# Side-chain changes in an antibody Fv directed at probable cold shock protein A

The surface covered by the Fv on probable cold shock protein A, a bacterial protein, combined exposed phenylalanines on its strands, a short tyrosine-bearing helix, and loops rich in glycine, lysine and arginine. All structures and binding outcomes below came from computation, not experiment.

Target sequence: MTITGTVKWFNAEKGFGFIARADGPDVFVHYSGIIGQGFRSLAEDDRVQFEISQGKRGPQAVQVQRVEATVGAAAGSSDSG

Starting design: VH: EVQLVQSGAEVKKPGASVKVSCKASGYTFTNHAYYWVRQAPGQGLEWIGEIDLALRTINFNEKFKSRATLTVDTSTSTAYLELSSLRSEDTAVYYCARTGPEPYWGQGTLVTVSS VL: DIQMTQSPSSLSASVGDRVTITCKASQNVYNSLAWFQQKPGKAPKGLIYSANTLQSGVPSRFSGSGSGTDFTLTISSLQPEDFATYYCQQDHYVPSTFGQGTKVEIK

Co-folded model of the target and the binder:
């Protein structure tokens, strides 16, 4: 089941952060759950879609990828993925 | 530079305990998780458990849960594995590793259990 | 527990050969897959993390691909220092588990 949310924070050194969603608690995201190539990170306020898996760290976001939908979004957004 | 330096080799009798240390340097100790893996002679790698200082969690392989203790001393940036009720099949090289995003391994500690 | 099955168990190759090692997980481990190199008497050395991300200081001839259950480590042009045993590891589920290893030998 695919869920949408907004990145609350992500700490690249620790390799994890949290995604806020409208209905429910914040969802833990580990760097290994982010889709892409190279170093995987997220930025505060990124809009994302993801699934939830029960892993060793409890419920966590997997298959995390950005959803780029807004007209007029600023140039220079994150290039991860 | 990231370094993990482990304590020296140990020889133990069955029924004893061993405590292996893993001293970290070159980074912020408390931002990471540390896991322990062993490798019996001629064998593959077996994960024992992990202590995650950033998330404040501990997880064990159920095989070792009753006999293994994972601790840290943040003042010395050192992780410890204690394994009790040793048997001859516990003879192995014991490794500590810092988990990702970039895992780094200690040099290993040979623990020999013999009567 | 998640079983990690590597193929082949061993291989012989010459310097300059392209070497491919596969790793299959018994369940979806997403991208929580790492590759390690181990030489006799030495600790494992990290090569690849998150299935496809090269660890700092590792030569670019190493690459990783795949996700979910099927993963591949590739050495594009084998060098003398690459003769070793290679392991995959999943770290999505407890316990974290390793493949049985693939020994790469000089032909």
């Amino acid at each position: 089941m695919t869920i949408t949310g907004t990145v609350k924070w992500f700490n690249a050194e620790k390799g994890f952060g949290f995604i806020a969603r409208a209905d429910g608690p914040d969802v833990f995201v580990h760097y290994s759950g982010i889709i892409g190539q190279g170093f995987r990170s997220l930025a505060e306020d990124d809009r994302v879609q993801f699934e939830i898996s029960q892993g060793k760290r409890g419920p966590q976001a997997v298959q995390v990828q950005r959803v780029e939908a807004t007209v007029g979004a600023a140039a220079g957004s994150s290039d991860s993925g | 530079e990231v370094q993990l330096v482990q304590s020296g080799a140990e020889v133990k009798k069955p029924g004893a305990s061993v405590k292996v240390s893993c001293k970290a340097s070159g980074y912020t100790f408390t931002n990471h998780a540390y896991y322990w893996v062993r490798q019996a002679p001629g064998q593959g790698l077996e994960w024992i458990g992990e202590i995650d200082l950033a998330l404040r969690t501990i997880n064990f392989n159920e095989k070792f849960k009753s006999r293994a203790t994972l601790t840290v001393d943040t003042s010395t940036s050192t992780a410890y594995l204690e394994l009790s009720s040793l048997r001859s099949e516990d003879t192995a090289v014991y490794y500590c590793a810092r988990t990702g995003p970039e895992p780094y391994w200690g040099q290993g500690t040979l623990v020999t259990v013999s009567s | 527990d998640i079983q990690m099955t590597q193929s082949p168990s061993s291989l012989s190759a010459s310097v300059g050969d392209r070497v491919t090692i596969t790793c299959k997980a018994s369940q979806n481990v997403y991208n929580s897959l790492a590759w390690f190199q181990q030489k006799p008497g030495k600790a494992p050395k990290g090569l690849i993390y998150s299935a496809n991300t090269l660890q700092s200081g590792v030569p670019s001839r190493f690459s990783g691909s795949g996700s979910g259950t099927d993963f591949t480590l590739t050495i594009s042009s084998l060098q003398p220092e690459d003769f070793a045993t290679y392991y995959c590891q999943q770290d999505h589920y407890v316990p974290s588990t390793f493949g049985q290893g693939t020994k790469v030998e000089i032909k």

Numbering is sequential along each chain; binder residues are marked VH or VL, and unmarked residues belong to the target. Initially, VH Leu55 lay against Phe16 and Phe28, VH Glu50 and VL Asp91 paired with Lys56, and VL CDR2 met the loop from Gly36 to Arg40. Each round altered the parent sequence, the best design to that point, and changes were carried forward only where stated.

## Round 1: VH p.Pro101Lys

VH p.Pro101Lys was a predicted loss for binding. The lysine kept the proline's packing against Tyr31 and added a backbone hydrogen bond to it. However, VH Asn31 left Lys14, and VL Ser32 lost its hydrogen bond to target Ser32, which may have outweighed that addition.

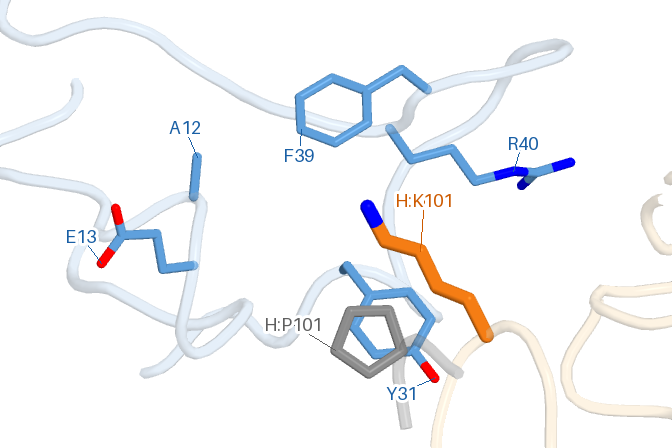
VH p.Pro101Lys near Tyr31, Phe39 and Arg40, with the old side chain gray, the new one orange and target residues blue. Here and below, any dashes link polar atoms that lie close in one sampled model; a bond that most other predictions lack is treated as absent in the text.

## Round 2: VH p.Asn59Gly

For modelled binding, VH p.Asn59Gly was neutral. The asparagine had only grazed Lys56, so little was apparently sacrificed when glycine made no lasting contact.

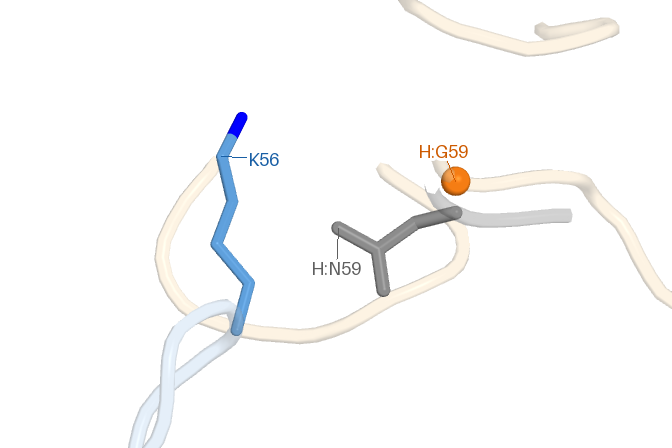
VH p.Asn59Gly near Lys56.

## Round 3: VH p.Gly100Ala/VL p.Asp91Tyr

Here VH p.Gly100Ala/VL p.Asp91Tyr was examined, and predicted binding was greatly diminished. VH Gly100 had brushed Tyr31, while VL Asp91 had formed salt bridges with Lys56 and Arg57. Removing that charge was a plausible cause, but the variant could not be reliably placed on the target, and neither change was tested alone.

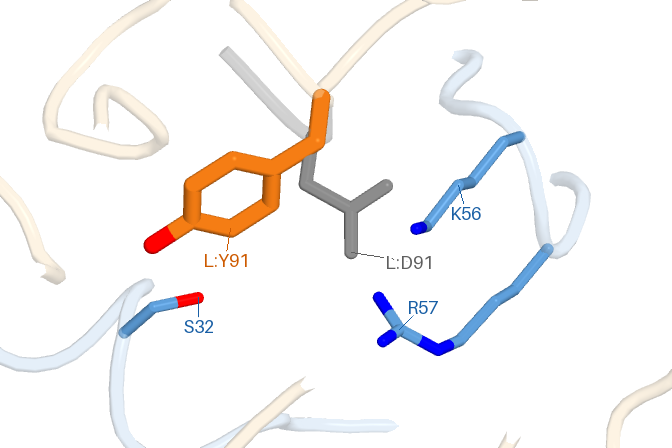
VL p.Asp91Tyr near Lys56 and Arg57.

## Round 4: VH p.Glu50Asn/p.Gly100Trp

The VH p.Glu50Asn/p.Gly100Trp variant was expected to bind less tightly than the parent sequence. Tryptophan reached Gly15, Tyr31 and Phe39 and hydrogen-bonded to the Ala12 backbone, whereas asparagine offered nothing in place of the glutamate's salt bridge to Lys56. Either the lost charge or the added bulk could have been responsible.

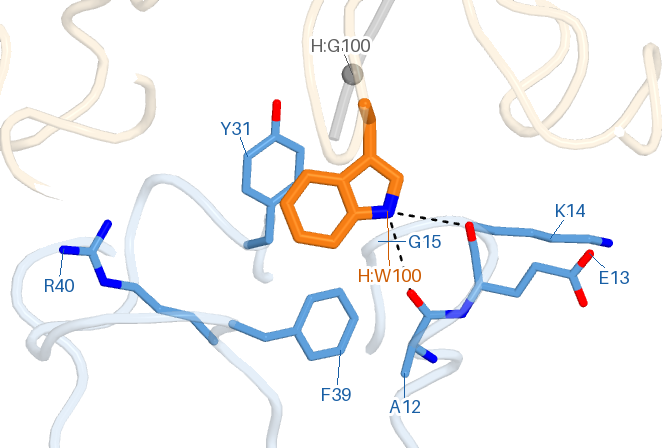
VH p.Gly100Trp near Ala12, Gly15, Tyr31 and Phe39.

## Round 5: VL p.Asn31Tyr

VL p.Asn31Tyr was computed to be binding-neutral. The ring replaced several glancing contacts with packing against Ile35 and Arg40, suggesting that extra contact here was worth little.

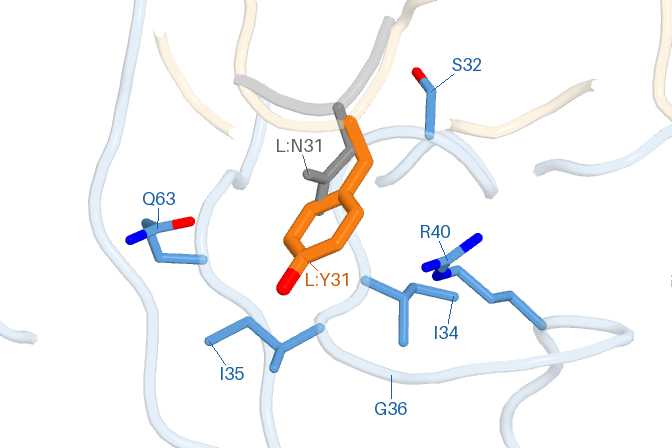
VL p.Asn31Tyr near Ile35 and Arg40.

## Round 6: VL p.Asn52His/p.Asp91Glu

For predicted binding, VL p.Asn52His/p.Asp91Glu was detrimental. Histidine kept the hydrogen bond to Arg40 but not that to the Gly36 backbone. Glutamate, although still acidic, failed to reproduce the salt bridges with Lys56 and Arg57, perhaps because its extra methylene misplaced the carboxylate. The two effects could not be separated.

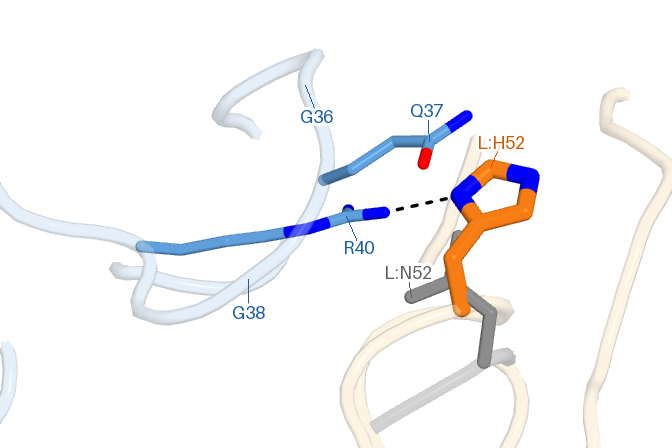
VL p.Asn52His near Gly36 and Arg40.

## Round 7: VH p.Thr99Ser/VL p.His92Phe

When VH p.Thr99Ser/VL p.His92Phe was examined, modelled binding was enhanced, and both changes entered the parent sequence. Phenylalanine gave up the histidine's hydrogen bond to Ser53 but extended its packing from Gly55 and Gln60 to Gln54 and Val62, keeping the main-chain bond with Lys56. A nonpolar ring plausibly suited this patch. VH residue 99 made no stable contact in either form, although an indirect contribution remained possible.

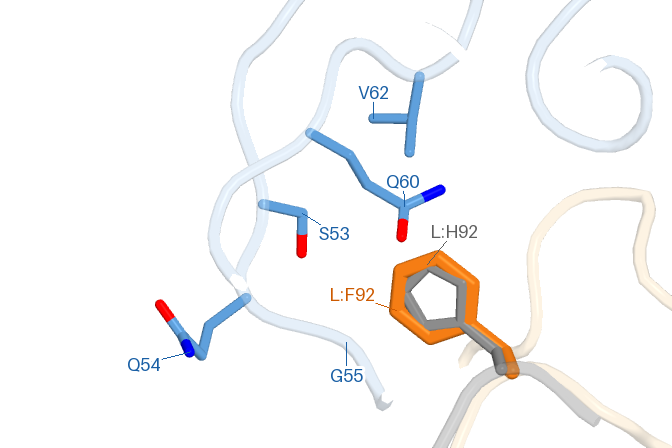
VL p.His92Phe near Gln54, Gly55, Gln60 and Val62.

## Round 8: VH p.Ala54Val

The VH p.Ala54Val variant was predicted to bind more weakly than the parent sequence. Valine, like alanine, rested on Lys14 and Phe16. Elsewhere, VL Tyr49 gained packing with Tyr31, but VH Asn31 lost it with Glu13 and VL Tyr30 with Gln63, as though the branched side chain had shifted the fit.

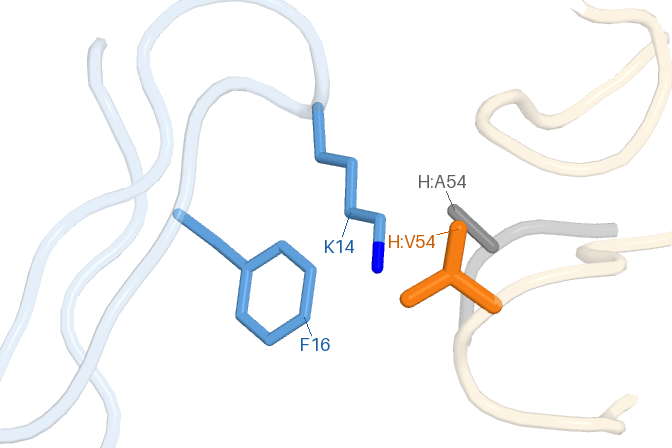
VH p.Ala54Val near Lys14 and Phe16.

## Round 9: VH p.Pro101Tyr

VH p.Pro101Tyr was a computed gain for binding and was retained. Proline had touched only Tyr31, whereas tyrosine also lay against Gly15, Phe39 and Arg40 and hydrogen-bonded to the Arg40 backbone. Its main chain and that of VH Gly100 both bonded to Tyr31. A ring with a polar tip seemed to fill this partly aromatic site as lysine had not.

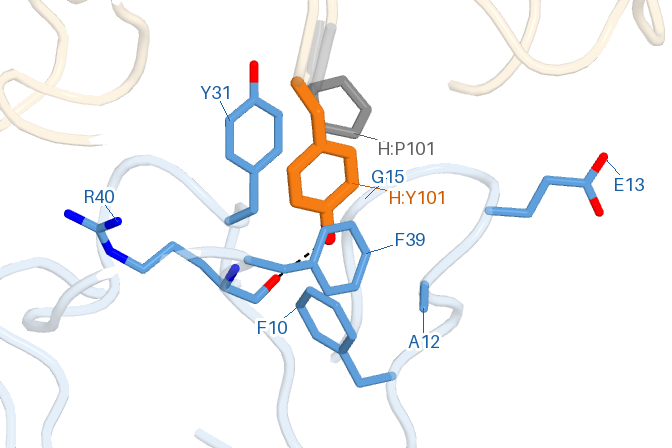
VH p.Pro101Tyr near Gly15, Tyr31, Phe39 and Arg40.

## Round 10: VL p.Thr53Ile

For binding in the model, VL p.Thr53Ile was detrimental. Isoleucine contacted Gly38 and Arg40 but lacked a hydroxyl to hydrogen-bond with them as threonine had. VL Asn52 and VL Ser32 also lost hydrogen bonds, and VH Ala54 left Phe16, suggesting that the threonine helped seat the wider interface.

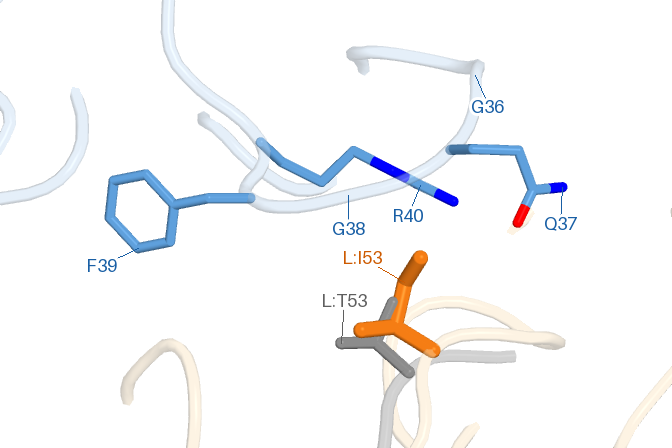
VL p.Thr53Ile near Gly38 and Arg40.

## Round 11: VL p.Asn52Ile

This round examined VL p.Asn52Ile, which diminished predicted binding. The hydrogen bonds to Arg40 and the Gly36 backbone disappeared, as did that from VL Thr53 to Gly38. The two polar neighbours thus appeared to support each other.

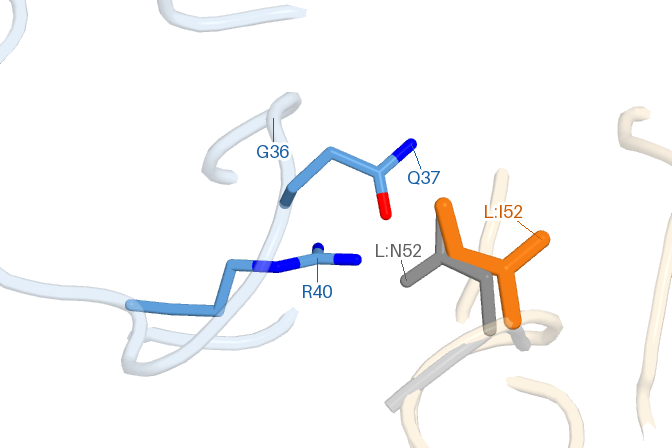
VL p.Asn52Ile near Gly36, Gln37 and Arg40.

## Round 12: VH p.Pro103His

The VH p.Pro103His variant was expected to bind more tightly than the parent sequence, which it replaced. Neither residue steadily touched the target, so direct contacts did not explain the result. VH Tyr101 gained a bond to the Ala12 backbone and VL Tyr49 met Tyr31, while VH Asn31, VH Ala54 and VH Gly100 each lost an interaction. Removing proline may have let the loop resettle.

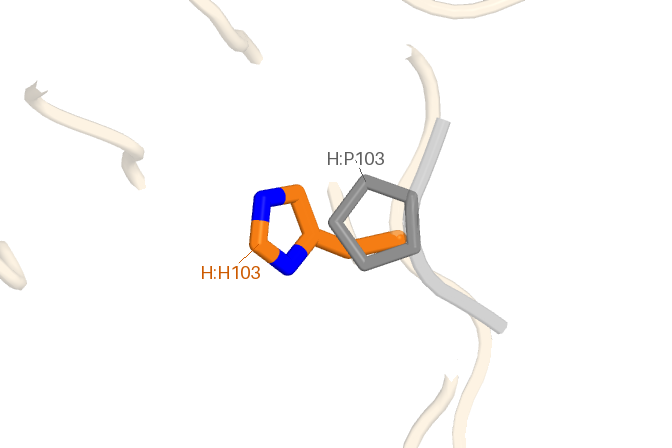
VH p.Pro103His, with no target residue close enough to be drawn.

## Round 13: VH p.Tyr101Asp/VL p.Ser50Lys

VH p.Tyr101Asp/VL p.Ser50Lys was a large predicted loss for binding. Of the tyrosine's contacts, aspartate kept only packing with Tyr31. Lysine exchanged the serine's backbone bond with Arg40 for bonds to the main chain of Ile34, Gly36 and Gly38, and contacts elsewhere lapsed. Losing the ring probably mattered, although its share was not isolated.

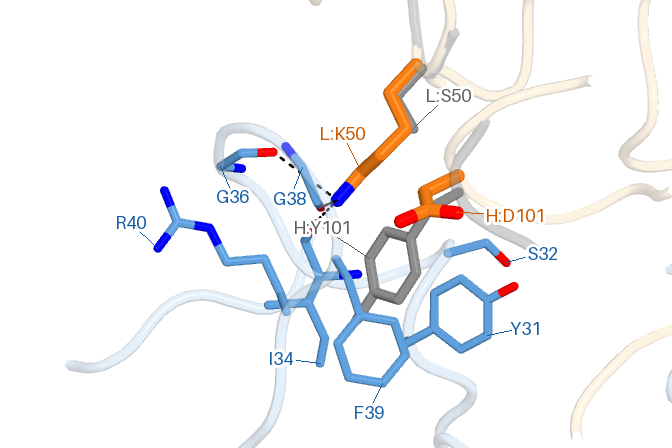
VH p.Tyr101Asp/VL p.Ser50Lys near Tyr31, Ile34, Gly36 and Gly38, with the old binder superposed on the new pose.

## Round 14: VL p.Asn31Gln

For computed binding, VL p.Asn31Gln was neutral. The longer amide turned a marginal contact with Arg40 into a hydrogen bond but, like tyrosine earlier, brought no evident benefit.

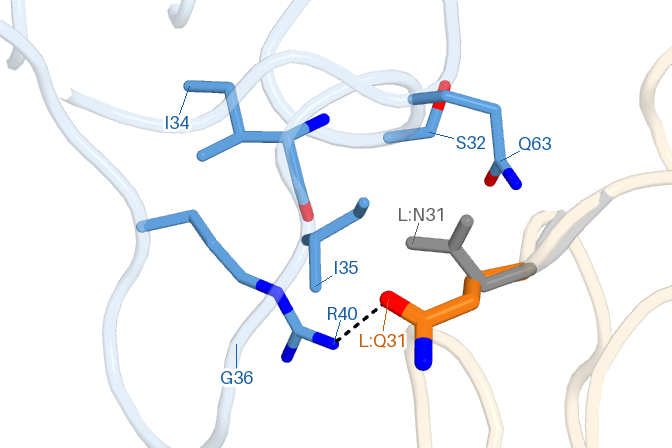
VL p.Asn31Gln near Ile34 and Arg40.

## Round 15: VH p.Gly100Arg/VL p.Phe92Tyr

Here VH p.Gly100Arg/VL p.Phe92Tyr was examined, and modelled binding was diminished. Arginine reached Lys14 and bonded to its backbone, while tyrosine kept most of the phenylalanine's packing and hydrogen-bonded to Ser53. These additions did not explain the decline; charge repulsion near Lys14, lost glycine flexibility or burial of the hydroxyl might have contributed.

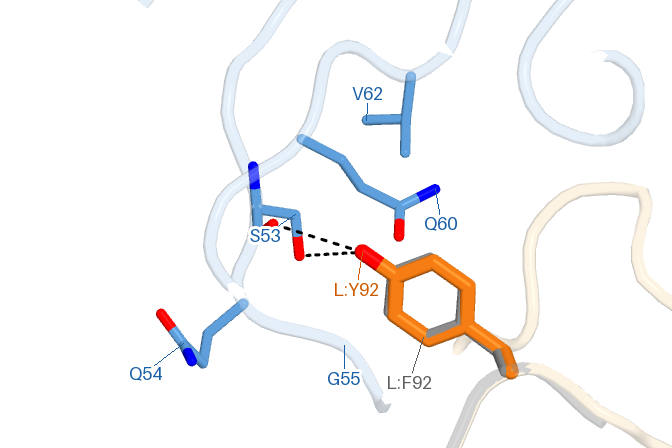
VL p.Phe92Tyr near Ser53, Gln60 and Val62.

## Round 16: VH p.Tyr101Ile/VL p.Asp91Ser

The VH p.Tyr101Ile/VL p.Asp91Ser variant was predicted to bind far less tightly than the parent sequence. Isoleucine still met Tyr31 and Phe39 but lost Gly15 and the bonds to Ala12 and Arg40. VL Asp91 by then only skimmed Lys56 and Arg57, yet serine may have removed a longer-range attraction, so both changes remained suspect.

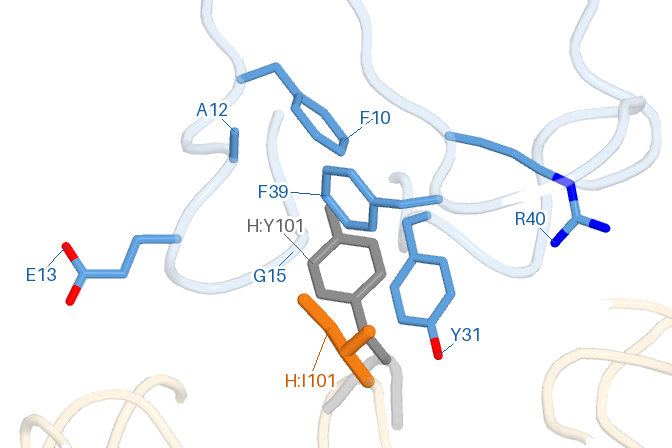
VH p.Tyr101Ile near Ala12, Tyr31, Phe39 and Arg40.

## Round 17: VH p.Tyr101Leu/VL p.Ser50Gly

VH p.Tyr101Leu/VL p.Ser50Gly was a modelled loss for binding. Leucine lay against Lys14, Gly15 and Tyr31 but lacked the tyrosine's hydrogen bonds and Phe39 contact. Glycine preserved the backbone bond to Arg40, which pointed to the leucine as the cause without proving it.

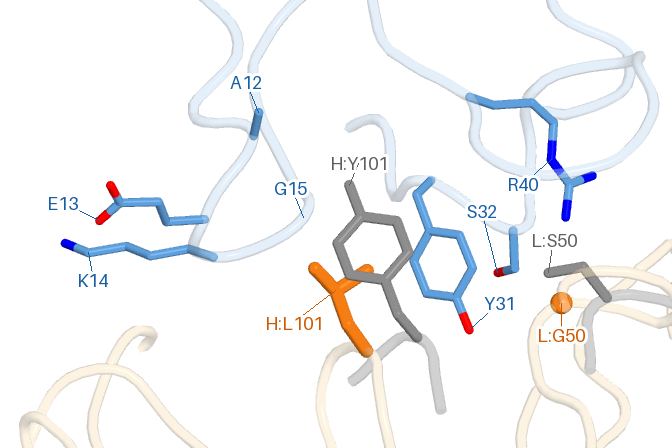
VH p.Tyr101Leu/VL p.Ser50Gly near Lys14, Gly15, Tyr31 and Arg40.

## The resulting design and the target's preferences

The best design, from round 12, carried VH p.Thr99Ser/p.Pro101Tyr/p.Pro103His and VL p.His92Phe, and was predicted to bind far better than the starting Fv, with a confidently modelled interface.

Final design: VH: EVQLVQSGAEVKKPGASVKVSCKASGYTFTNHAYYWVRQAPGQGLEWIGEIDLALRTINFNEKFKSRATLTVDTSTSTAYLELSSLRSEDTAVYYCARSGYEHYWGQGTLVTVSS VL: DIQMTQSPSSLSASVGDRVTITCKASQNVYNSLAWFQQKPGKAPKGLIYSANTLQSGVPSRFSGSGSGTDFTLTISSLQPEDFATYYCQQDFYVPSTFGQGTKVEIK

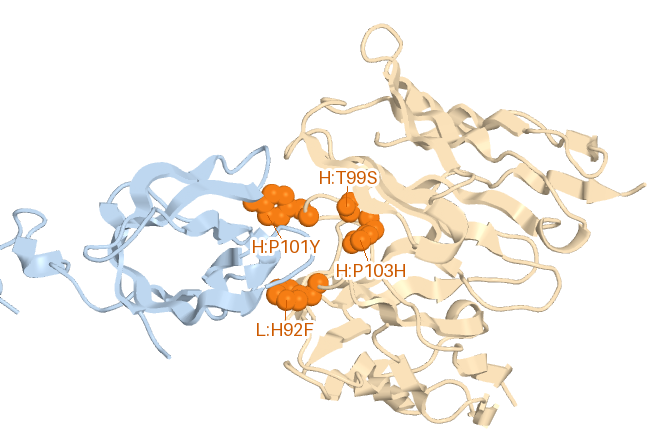
The final complex, with the target pale blue, the binder pale orange and side chains differing from the start as orange spheres.

The predictions favored two aromatic anchors: VH Tyr101, packing between Tyr31 and Phe39 while bonding to loop backbones, and probably VL Phe92, covering the patch around Gly55 and Val62. They also favored small hydrogen-bonding side chains at VL 52 and 53, alanine over valine at VH 54, and histidine over proline at VH 103. VH Leu55 and VL Tyr30 supplied further packing but were never varied.

The predictions disfavored isoleucine against the Gly36–Arg40 loop and lysine at VH 101, and extra contacts from VL 31 earned nothing. On the less direct evidence of paired changes, they favored keeping VH Gly100, the ring of VH Tyr101, and the acidic VH Glu50 and VL Asp91 facing Lys56.